# Reshaping a nanobody against a bacterial oxidoreductase

A loop glutamate, held by a pair of binder tyrosines, stood out where the starting nanobody met its target, a bacterial PPOX class F420-dependent oxidoreductase. Every structure and binding effect described here was computed, not measured.

Target sequence: MAQMDRPQVDDFLAATRIAKLVTLNADGSPNVVPVWFEWDGAEALVFTTRTSAKVRRIRRDPRVALSVEEGVGVPEAWVSIEGTATVESAGAWSLIERLTPRYYDAVKARETLLSWGQMKDEWVVIRVEPARIRSSAPEG

Starting nanobody: QLQLVESGGGLVQAGGSMRLSCAASRNLEYYSVGWHRQAPGKQRELVAKIVYEKPYYADSVKGRFTISRDNTKNTVYLQMNSLKVEDTAVYYCAAGGTSDDYRYWGQGTQVTVSS

This is the structural model for those sequences.
Amino acid sequence: MAQMDRPQVDDFLAATRIAKLVTLNADGSPNVVPVWFEWDGAEALVFTTRTSAKVRRIRRDPRVALSVEEGVGVPEAWVSIEGTATVESAGAWSLIERLTPRYYDAVKARETLLSWGQMKDEWVVIRVEPARIRSSAPEG
Amino acid sequence: QLQLVESGGGLVQAGGSMRLSCAASRNLEYYSVGWHRQAPGKQRELVAKIVYEKPYYADSVKGRFTISRDNTKNTVYLQMNSLKVEDTAVYYCAAGGTSDDYRYWGQGTQVTVSS
């Protein structure tokens, strides 16, 4: 197992995968939840609602981690991003529009966008700014 | 939030040299970083960028300007040699992903080249 070079990291993060987002509880203990995400070549973007517990945690302590891995049945690979997050409203709906058809089929994506579109004011973006990226992949 | 601050601009005679600095509030290692410039009445244009540690230059500055990065200081530099009056502009540092989509911008530093 060896670290990926940067183009390999970018390609791995561009593929559609479920990420695991770590945020910190008030006592410093970790919380971990699965999320959809987009990698823009430098930062990871996650949408959620403005009242989400993960937003409250980030506003209190912005330290986060995000982990993405290959599924079972293929050669092992993963990327881990440690850094800090900010929360912003701008771009939330456009992010949802880009991500929903990547994770759901066409019918479910359409239904989901209609439903979530009724509450566009509730969506925010968690933007993860990397401090450290780690990775592992099979040696070629 | 990542913040960028340019410094090192000023007045210089044609043929002279100047080094611009872009200090970041945090590590720029994972970002593509570019220098842009805007002369009065003109559109902002890319001058130089670093993507995957590889530098790229506009034709108008190739051979005269050098972009470099020092990750231990969270700083990107633009070394400008053989300056011409046409290089007079406000120079901006910008950072983002690999697609020329620069999310973070500095406030700019003025470079004035006198004949």
């Amino acid at each position: 197992m060896a670290q990926m070079d940067r183009p390999q990291v970018d390609d791995f993060l561009a593929a559609t995968r479920i990420a695991k987002l770590v945020t910190l509880n008030a006592d410093g203990s970790p919380n971990v939840v699965p999320v959809w995400f987009e990698w823009d070549g430098a930062e990871a973007l996650v949408f959620t609602t403005r009242t989400s517990a993960k937003v409250r945690r980030i506003r209190r302590d912005p330290r986060v981690a995000l982990s993405v891995e290959e599924g079972v049945g293929v050669p092992e690979a993963w990327v881990s991003i440690e850094g800090t997050a900010t929360v912003e409203s701008a771009g939330a709906w456009s992010l949802i529009e880009r991500l929903t058809p990547r994770y759901y089929d066409a019918v479910k994506a359409r239904e989901t966008l209609l439903s979530w579109g009724q509450m566009k004011d509730e969506w925010v973006v968690i933007r993860v700014e990397p401090a450290r990226i780690r990775s592992s992949a099979p040696e070629g | 939030q990542l913040q960028l601050v340019e410094s090192g601009g000023g007045l210089v005679q044609a043929g002279g040299s100047m080094r611009l600095s872009c200090a970041a509030s945090r590590n720029l290692e994972y970002y593509s970083v570019g220098w842009h410039r805007q002369a009065p009445g003109k559109q902002r244009e890319l001058v130089a960028k670093i993507v995957y540690e590889k530098p790229y230059y506009a034709d108008s500055v190739k051979g005269r300007f050098t972009i470099s990065r020092d990750n231990t200081k969270n700083t990107v530099y633009l070394q400008m040699n053989s300056l011409k009056v046409e290089d007079t502009a406000v120079y901006y540092c910008a950072a983002g992903g690999t697609s020329d989509d620069y999310r973070y911008w500095g406030q700019g530093t003025q470079v004035t080249v006198s004949s």

Numbering runs sequentially along each chain, and residues belong to the binder unless marked as the target's. The glutamate, target E43, made hydrogen bonds with Y31 of CDR1 and Y104 of CDR3. Y30 lay along target P130 to I133, while Y52 of CDR2 rested on target helix residues R6, P7 and D10. Salt bridges joined R26 to target E129 and R103 to target E88. Each step mutated the current lead, the best design so far, and was judged against it.

## CDR3 and its surroundings

Step 1 made D100S in CDR3, and predicted binding was much weaker. D100 had no lasting contact with the target, and the mutant could not be placed reliably, so contacts did not explain the loss. The starting design remained the lead.

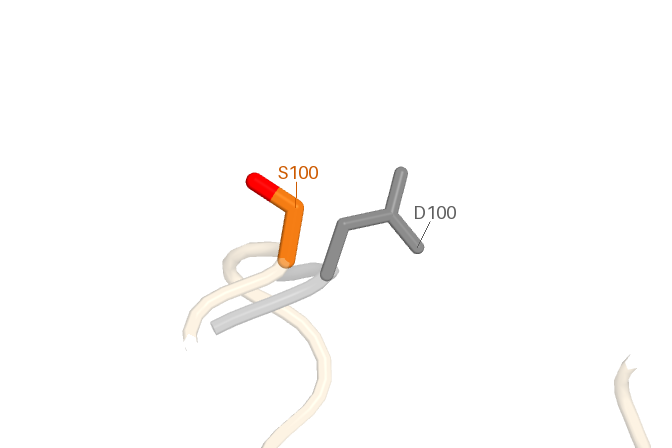
D100S is overlaid on the earlier pose, with the old side chain gray and the new one orange; target residues, blue in close-ups, are too distant to appear here. Here and below, any dashes link polar atoms that lie close in one sampled model; only those that persist from model to model count as bonds in the text.

Step 2 combined N27I in CDR1 with G96Y, R103Y and Y104H in CDR3, and the model found the result far less likely to bind. No convincing complex emerged. Tyrosine could not keep R103's salt bridge to target E88, and the shorter histidine may have missed target E43, but no mutation could be blamed individually.

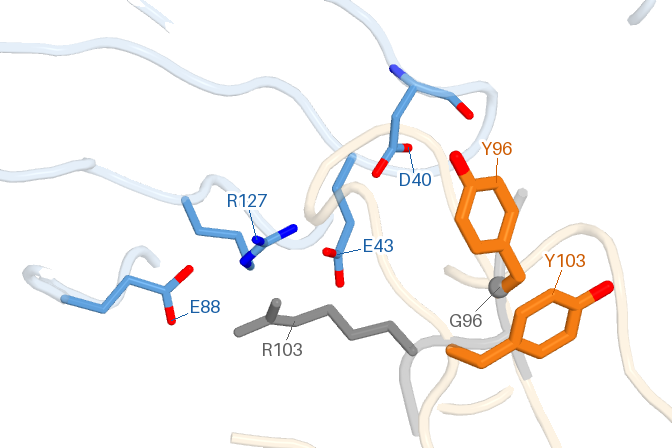
R103Y and G96Y are overlaid on the earlier pose, near target D40, E43, E88 and R127.

In step 3, Y102F removed a hydroxyl group from CDR3 and was predicted to be advantageous. Neither ring touched the target consistently, which left the gain without a direct explanation. F102 entered the current lead.

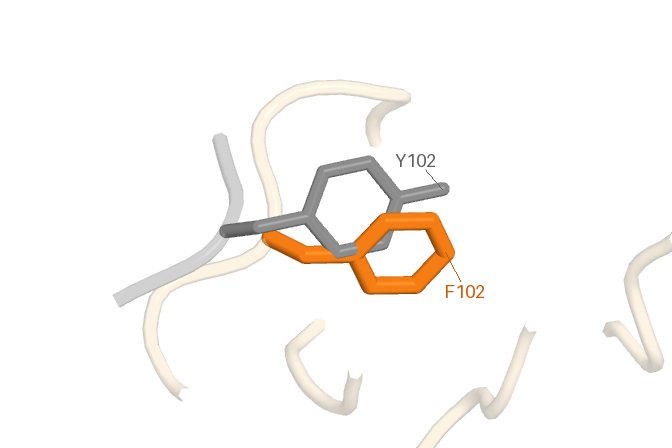
Y102F is shown with no target residue close enough to draw.

## CDR2 and the target helix

Step 4 brought together Y52D, T98R, D100G and F102Y, which were predicted to diminish binding. Y52 had packed against target R6 and P7 and hydrogen-bonded to target D10; aspartate replaced all this with a negative charge beside that same acid. In CDR3, R98 gained a salt bridge to target D10, while positions 100 and 102 stayed out of contact. Y30 also lost its packing on target A131. The loss of Y52 plausibly outweighed the new bridge, though undoing Y102F may have contributed.

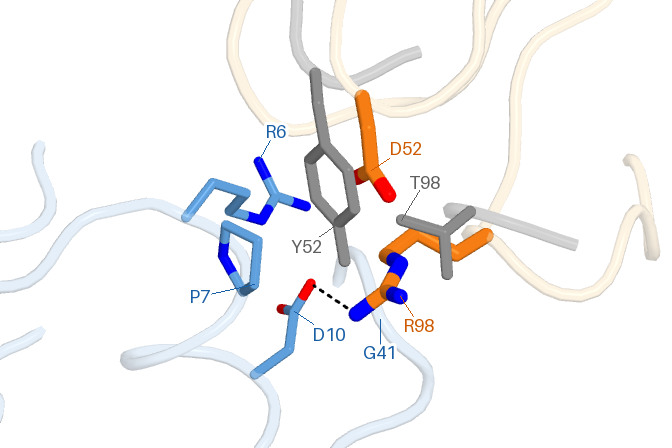
Y52D and T98R appear with target R6, P7, D10 and G41.

With Y52R, P55I, T98R and F102Y in step 5, predicted binding was far weaker. The model found no dependable arrangement for the pair. P55 and F102 had made no steady contacts, so the clearest suspect was Y52R: arginine might suit target D10, but it removed the aromatic ring and could repel target R6. The lead was unchanged.

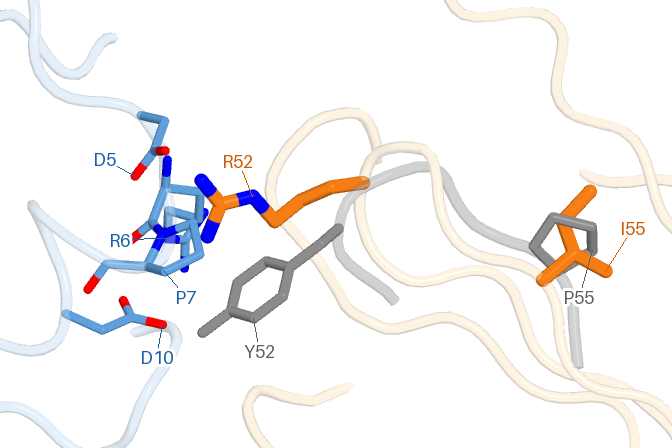
Y52R and P55I are overlaid on the earlier pose, beside target D5, R6, P7 and D10.

## CDR1 and the target strand

Step 6 paired N27V in CDR1 with S99T in CDR3 and was predicted to boost binding. N27 had only grazed target A131, whereas valine packed against it, a natural match between small nonpolar side chains. Position 99 made no sustained contact in either form, so valine seemed the likelier contributor. Both mutations were carried forward.

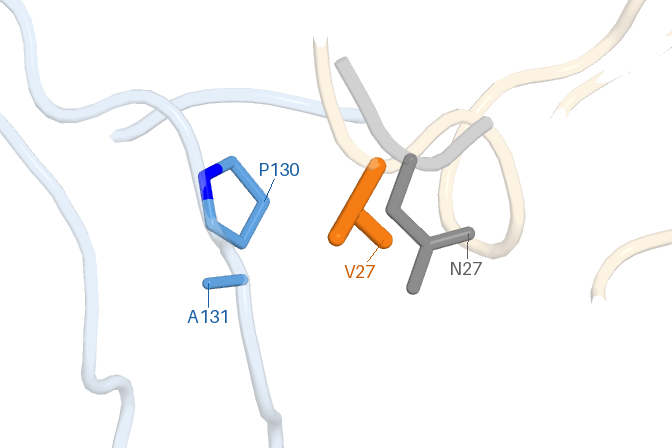
N27V is shown next to target P130 and A131.

## CDR3 and the acidic loop

Step 7 introduced E53D in CDR2 and T98R, D100S and D101G in CDR3, making the nanobody more likely to bind, by the model. T98 had merely brushed target D10 and G41. R98 formed a salt bridge with target D10 and a backbone-to-backbone hydrogen bond with target D40. T99 now bonded to that aspartate's backbone too, and S100 packed against it and added a hydrogen bond. Positions 53 and 101 stayed clear of the target, and Y30 lost its packing on target A131.

All four mutations joined the lead. A less negative CDR3 probably suited this acidic surface, and glycine may have helped the loop bend into place. D100S, very damaging alone in step 1, had now appeared in a favorable combination.

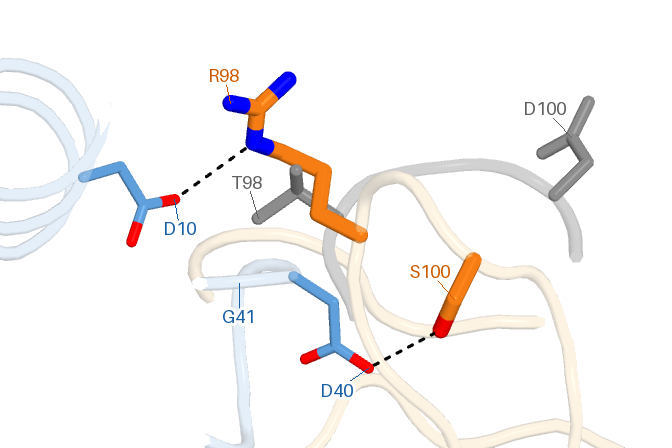
T98R and D100S appear with target D10, D40 and G41.

R98V, alone in step 8, was predicted to be damaging. Valine only skimmed target D10, D40 and G41, and both the salt bridge and the backbone bond disappeared. A short, uncharged side chain apparently could not replace arginine's reach and charge, so R98 stayed.

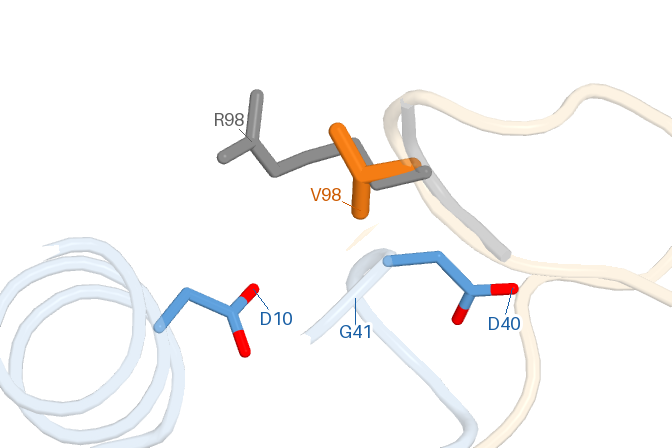
R98V is shown among target D10, D40 and G41.

Step 9 made V27N and S32T in CDR1 with R98Y and S100D in CDR3; predicted binding was much weaker. The placement of this variant was uncertain. S32 had not engaged the target, but the other mutations removed side chains that had met target A131, D10 and D40, probably loosening several parts of the interface at once.

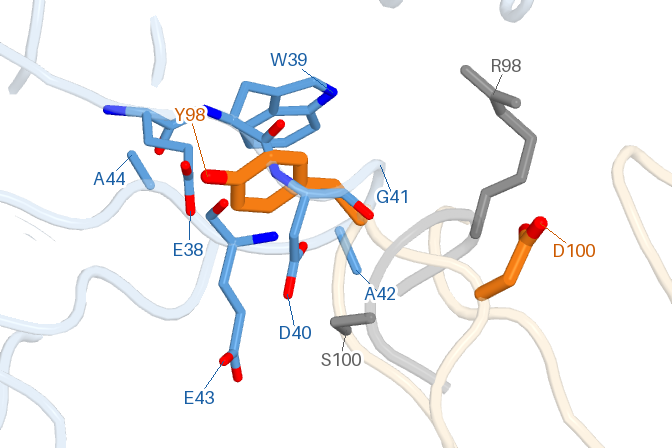
R98Y and S100D are overlaid on the earlier pose, along target E38 to A44.

## Across the three CDRs

Step 10 tested V27N by itself, and the design became far less likely to bind, by the model. Close packing on target A131 shrank to a glancing touch, and framework residue L2 lost a backbone hydrogen bond to target E129. This reversal isolated the value of valine, which may also have steadied the nanobody's N-terminus against the strand.

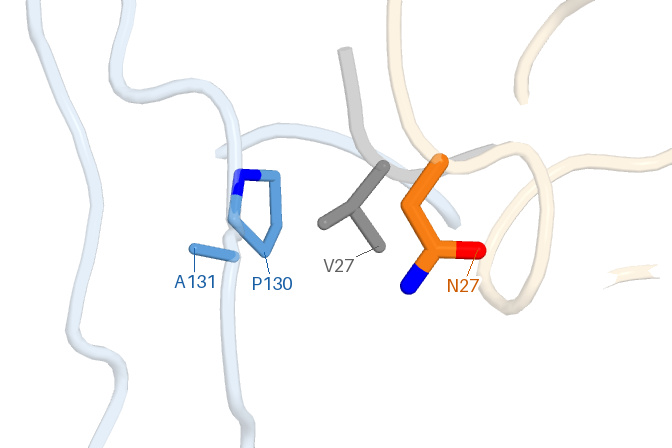
V27N is shown beside target P130 and A131.

In step 11, V27N, Y52R, R98D and T99S were together predicted to be severely damaging. No trustworthy pose was available to inspect. Besides repeating the costly V27N, the set removed the ring from the target helix and put a negative charge where R98 had paired with target D10. T99 had bonded to the backbone of target D40, but the effect of changing it could not be separated.

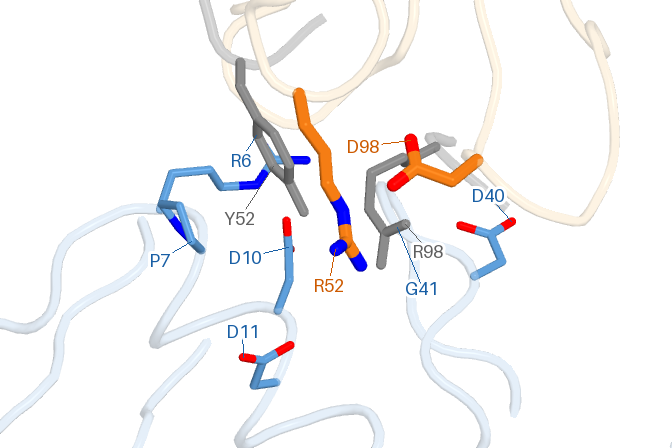
Y52R and R98D appear with target R6, P7, D10, D11, D40 and G41.

Step 12 tried L28I in CDR1 and G101S in CDR3, and predicted binding was weaker. Neither position held a contact before or after, yet S100 lost its hydrogen bond and packing with target D40. Glycine permits backbone shapes that serine disfavors, so G101 may have helped position its neighbor, although an effect of L28I remained possible.

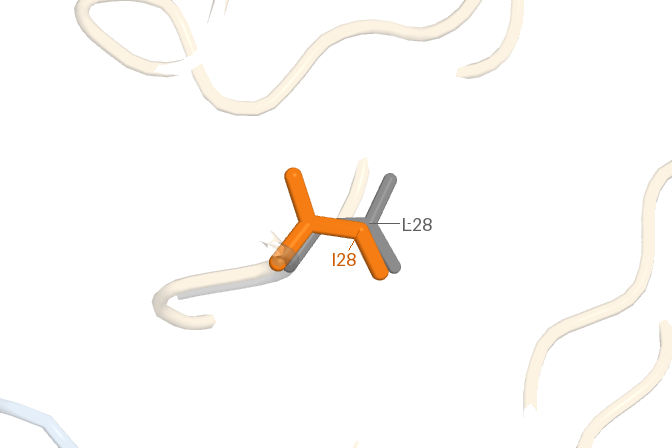
L28I is shown with no target residue within drawing range.

R26K, Y31F, Y52F and G97N, combined in step 13, were predicted to diminish binding sharply. The model could not settle on a complex. Phenylalanine lacks the hydroxyl that Y31 and Y52 had offered to target E43 and D10, and lysine might not reproduce R26's bridge to target E129. Asparagine also added bulk where G97 had lightly touched the target loop. Any of these could have mattered, even the conservative ones.

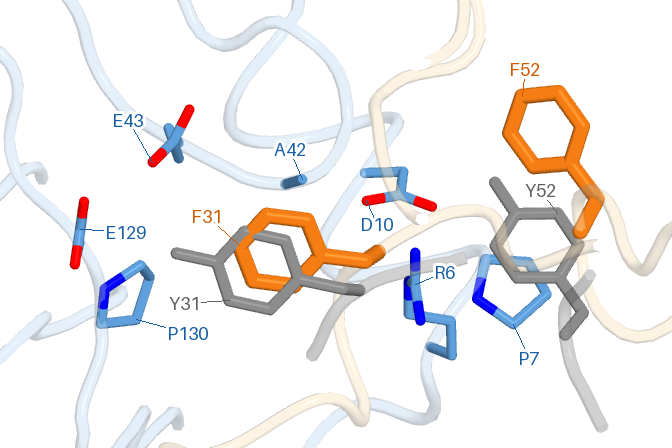
Y31F and Y52F appear with target residues including R6, P7, D10, A42 and E43.

Step 14 joined V27N and R98Y to the CDR2 mutations D53E and K54E, giving much weaker predicted binding. N27 fell out of contact with target A131, and L2 again lost its bond to target E129. Y98 packed against target R6 and made a backbone bond with target G41, but the salt bridge was gone. Positions 53 and 54 remained off the interface. Given step 10, V27N alone might have accounted for the drop.

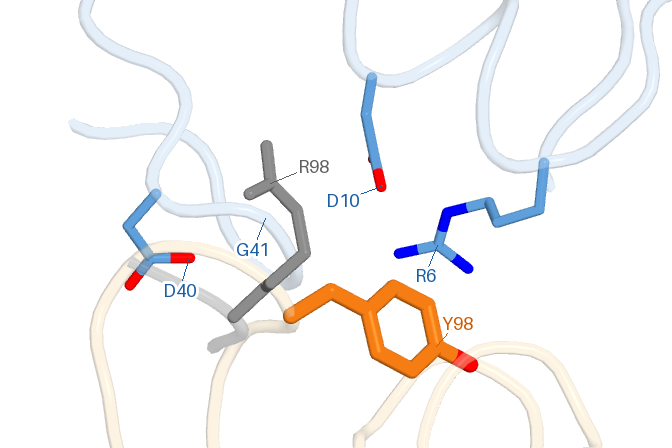
R98Y is shown with target R6, D10, D40 and G41.

## Around the target loop

Step 15 isolated R98Y, which was predicted to be highly damaging. Tyrosine kept the backbone bond to target D40 but lost the salt bridge to target D10. Together with the valine result, this suggested that arginine's charge mattered and that the backbone bond was not enough.

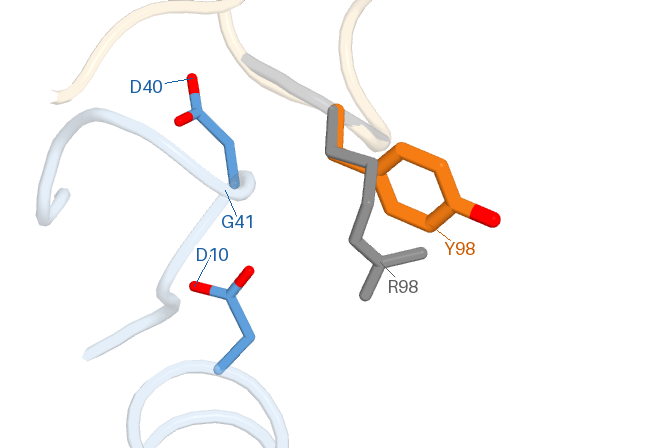
R98Y appears beside target D10, D40 and G41.

After R26Y, V27I, Y31R and G97L in step 16, the nanobody was much less likely to bind, by the model. Its position on the target was unresolved. The mutations removed the charge paired with target E129, enlarged the side chain against target A131 and replaced a ring on target A42 and E43. Leucine at 97 may also have crowded the target loop. None was kept.

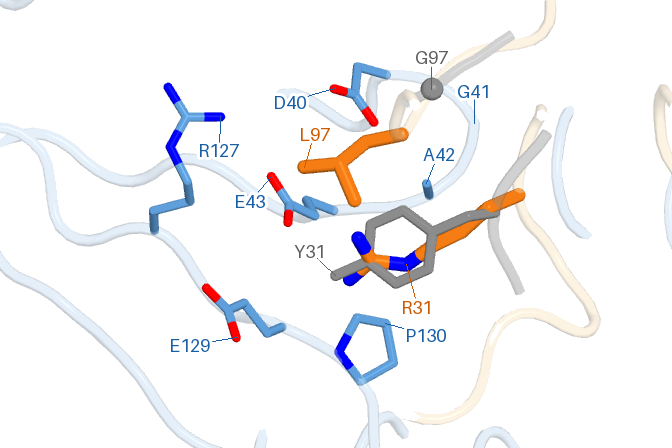
Y31R and G97L are overlaid on the earlier pose, near target D40 to E43, R127, E129 and P130.

Step 17 made R103W in CDR3, and predicted binding was far weaker. Arginine had bridged to target E88 while packing against target R127, despite their like charges. Tryptophan lay instead on target D40, A42 and E43. Y104 gained a hydrogen bond to target E129, but T99 lost its bonds to target D40 and S100 its packing there. The bulky ring seemed to have cost a salt bridge and disturbed the rest of CDR3.

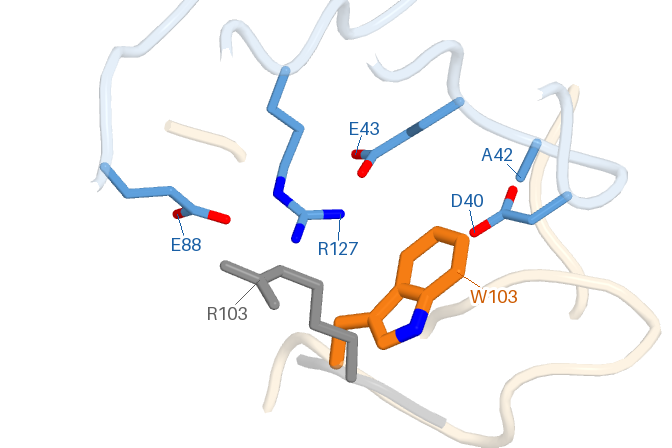
R103W is shown with target D40, A42, E43, E88 and R127.

In step 18, S100D was predicted to diminish binding. Serine's hydrogen bond and packing with target D40 gave way to neighboring negative charges, which presumably repelled each other. Serine therefore stayed. The contrast with step 1 suggested that it helped only once the remodeled CDR3 brought position 100 up to the target loop.

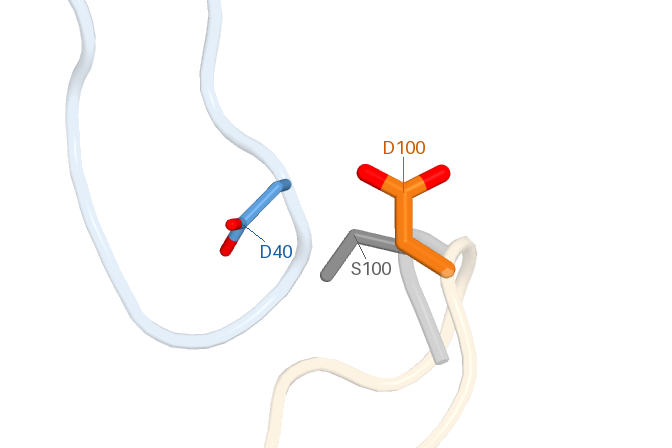
S100D is shown next to target D40.

## The whole interface

The best design was the lead from step 7, with much stronger predicted binding than the start. It carried N27V, E53D, T98R, S99T, D100S, D101G and Y102F.

Final nanobody: QLQLVESGGGLVQAGGSMRLSCAASRVLEYYSVGWHRQAPGKQRELVAKIVYDKPYYADSVKGRFTISRDNTKNTVYLQMNSLKVEDTAVYYCAAGGRTSGFRYWGQGTQVTVSS

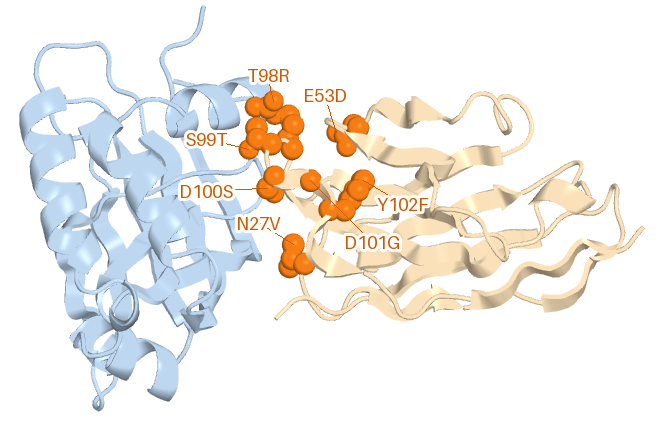
The final complex shows the target in pale blue and the binder in pale orange, with side chains that differ from the start as orange spheres.

The predictions favored a binder that met this acidic site with arginines and hydroxyl groups. Single mutations gave the firmest support to arginine at 98 for target D10, arginine at 103 for target E88, nonpolar valine at 27 for target A131 and, in the remodeled loop, serine at 100 for target D40. Phenylalanine at 102 helped without a visible contact. R26, Y31, Y52 and Y104 held target E129, E43 and D10 but were changed only in combinations, and Y30 on the target strand was never varied.

The model disfavored acidic side chains facing target D10 or D40, asparagine at 27, valine or tyrosine at 98, and tryptophan at 103. More tentatively, it favored keeping the interface tyrosines and leaving glycine at 97 and 101, where a small, flexible residue may have let CDR3 lie along the target loop.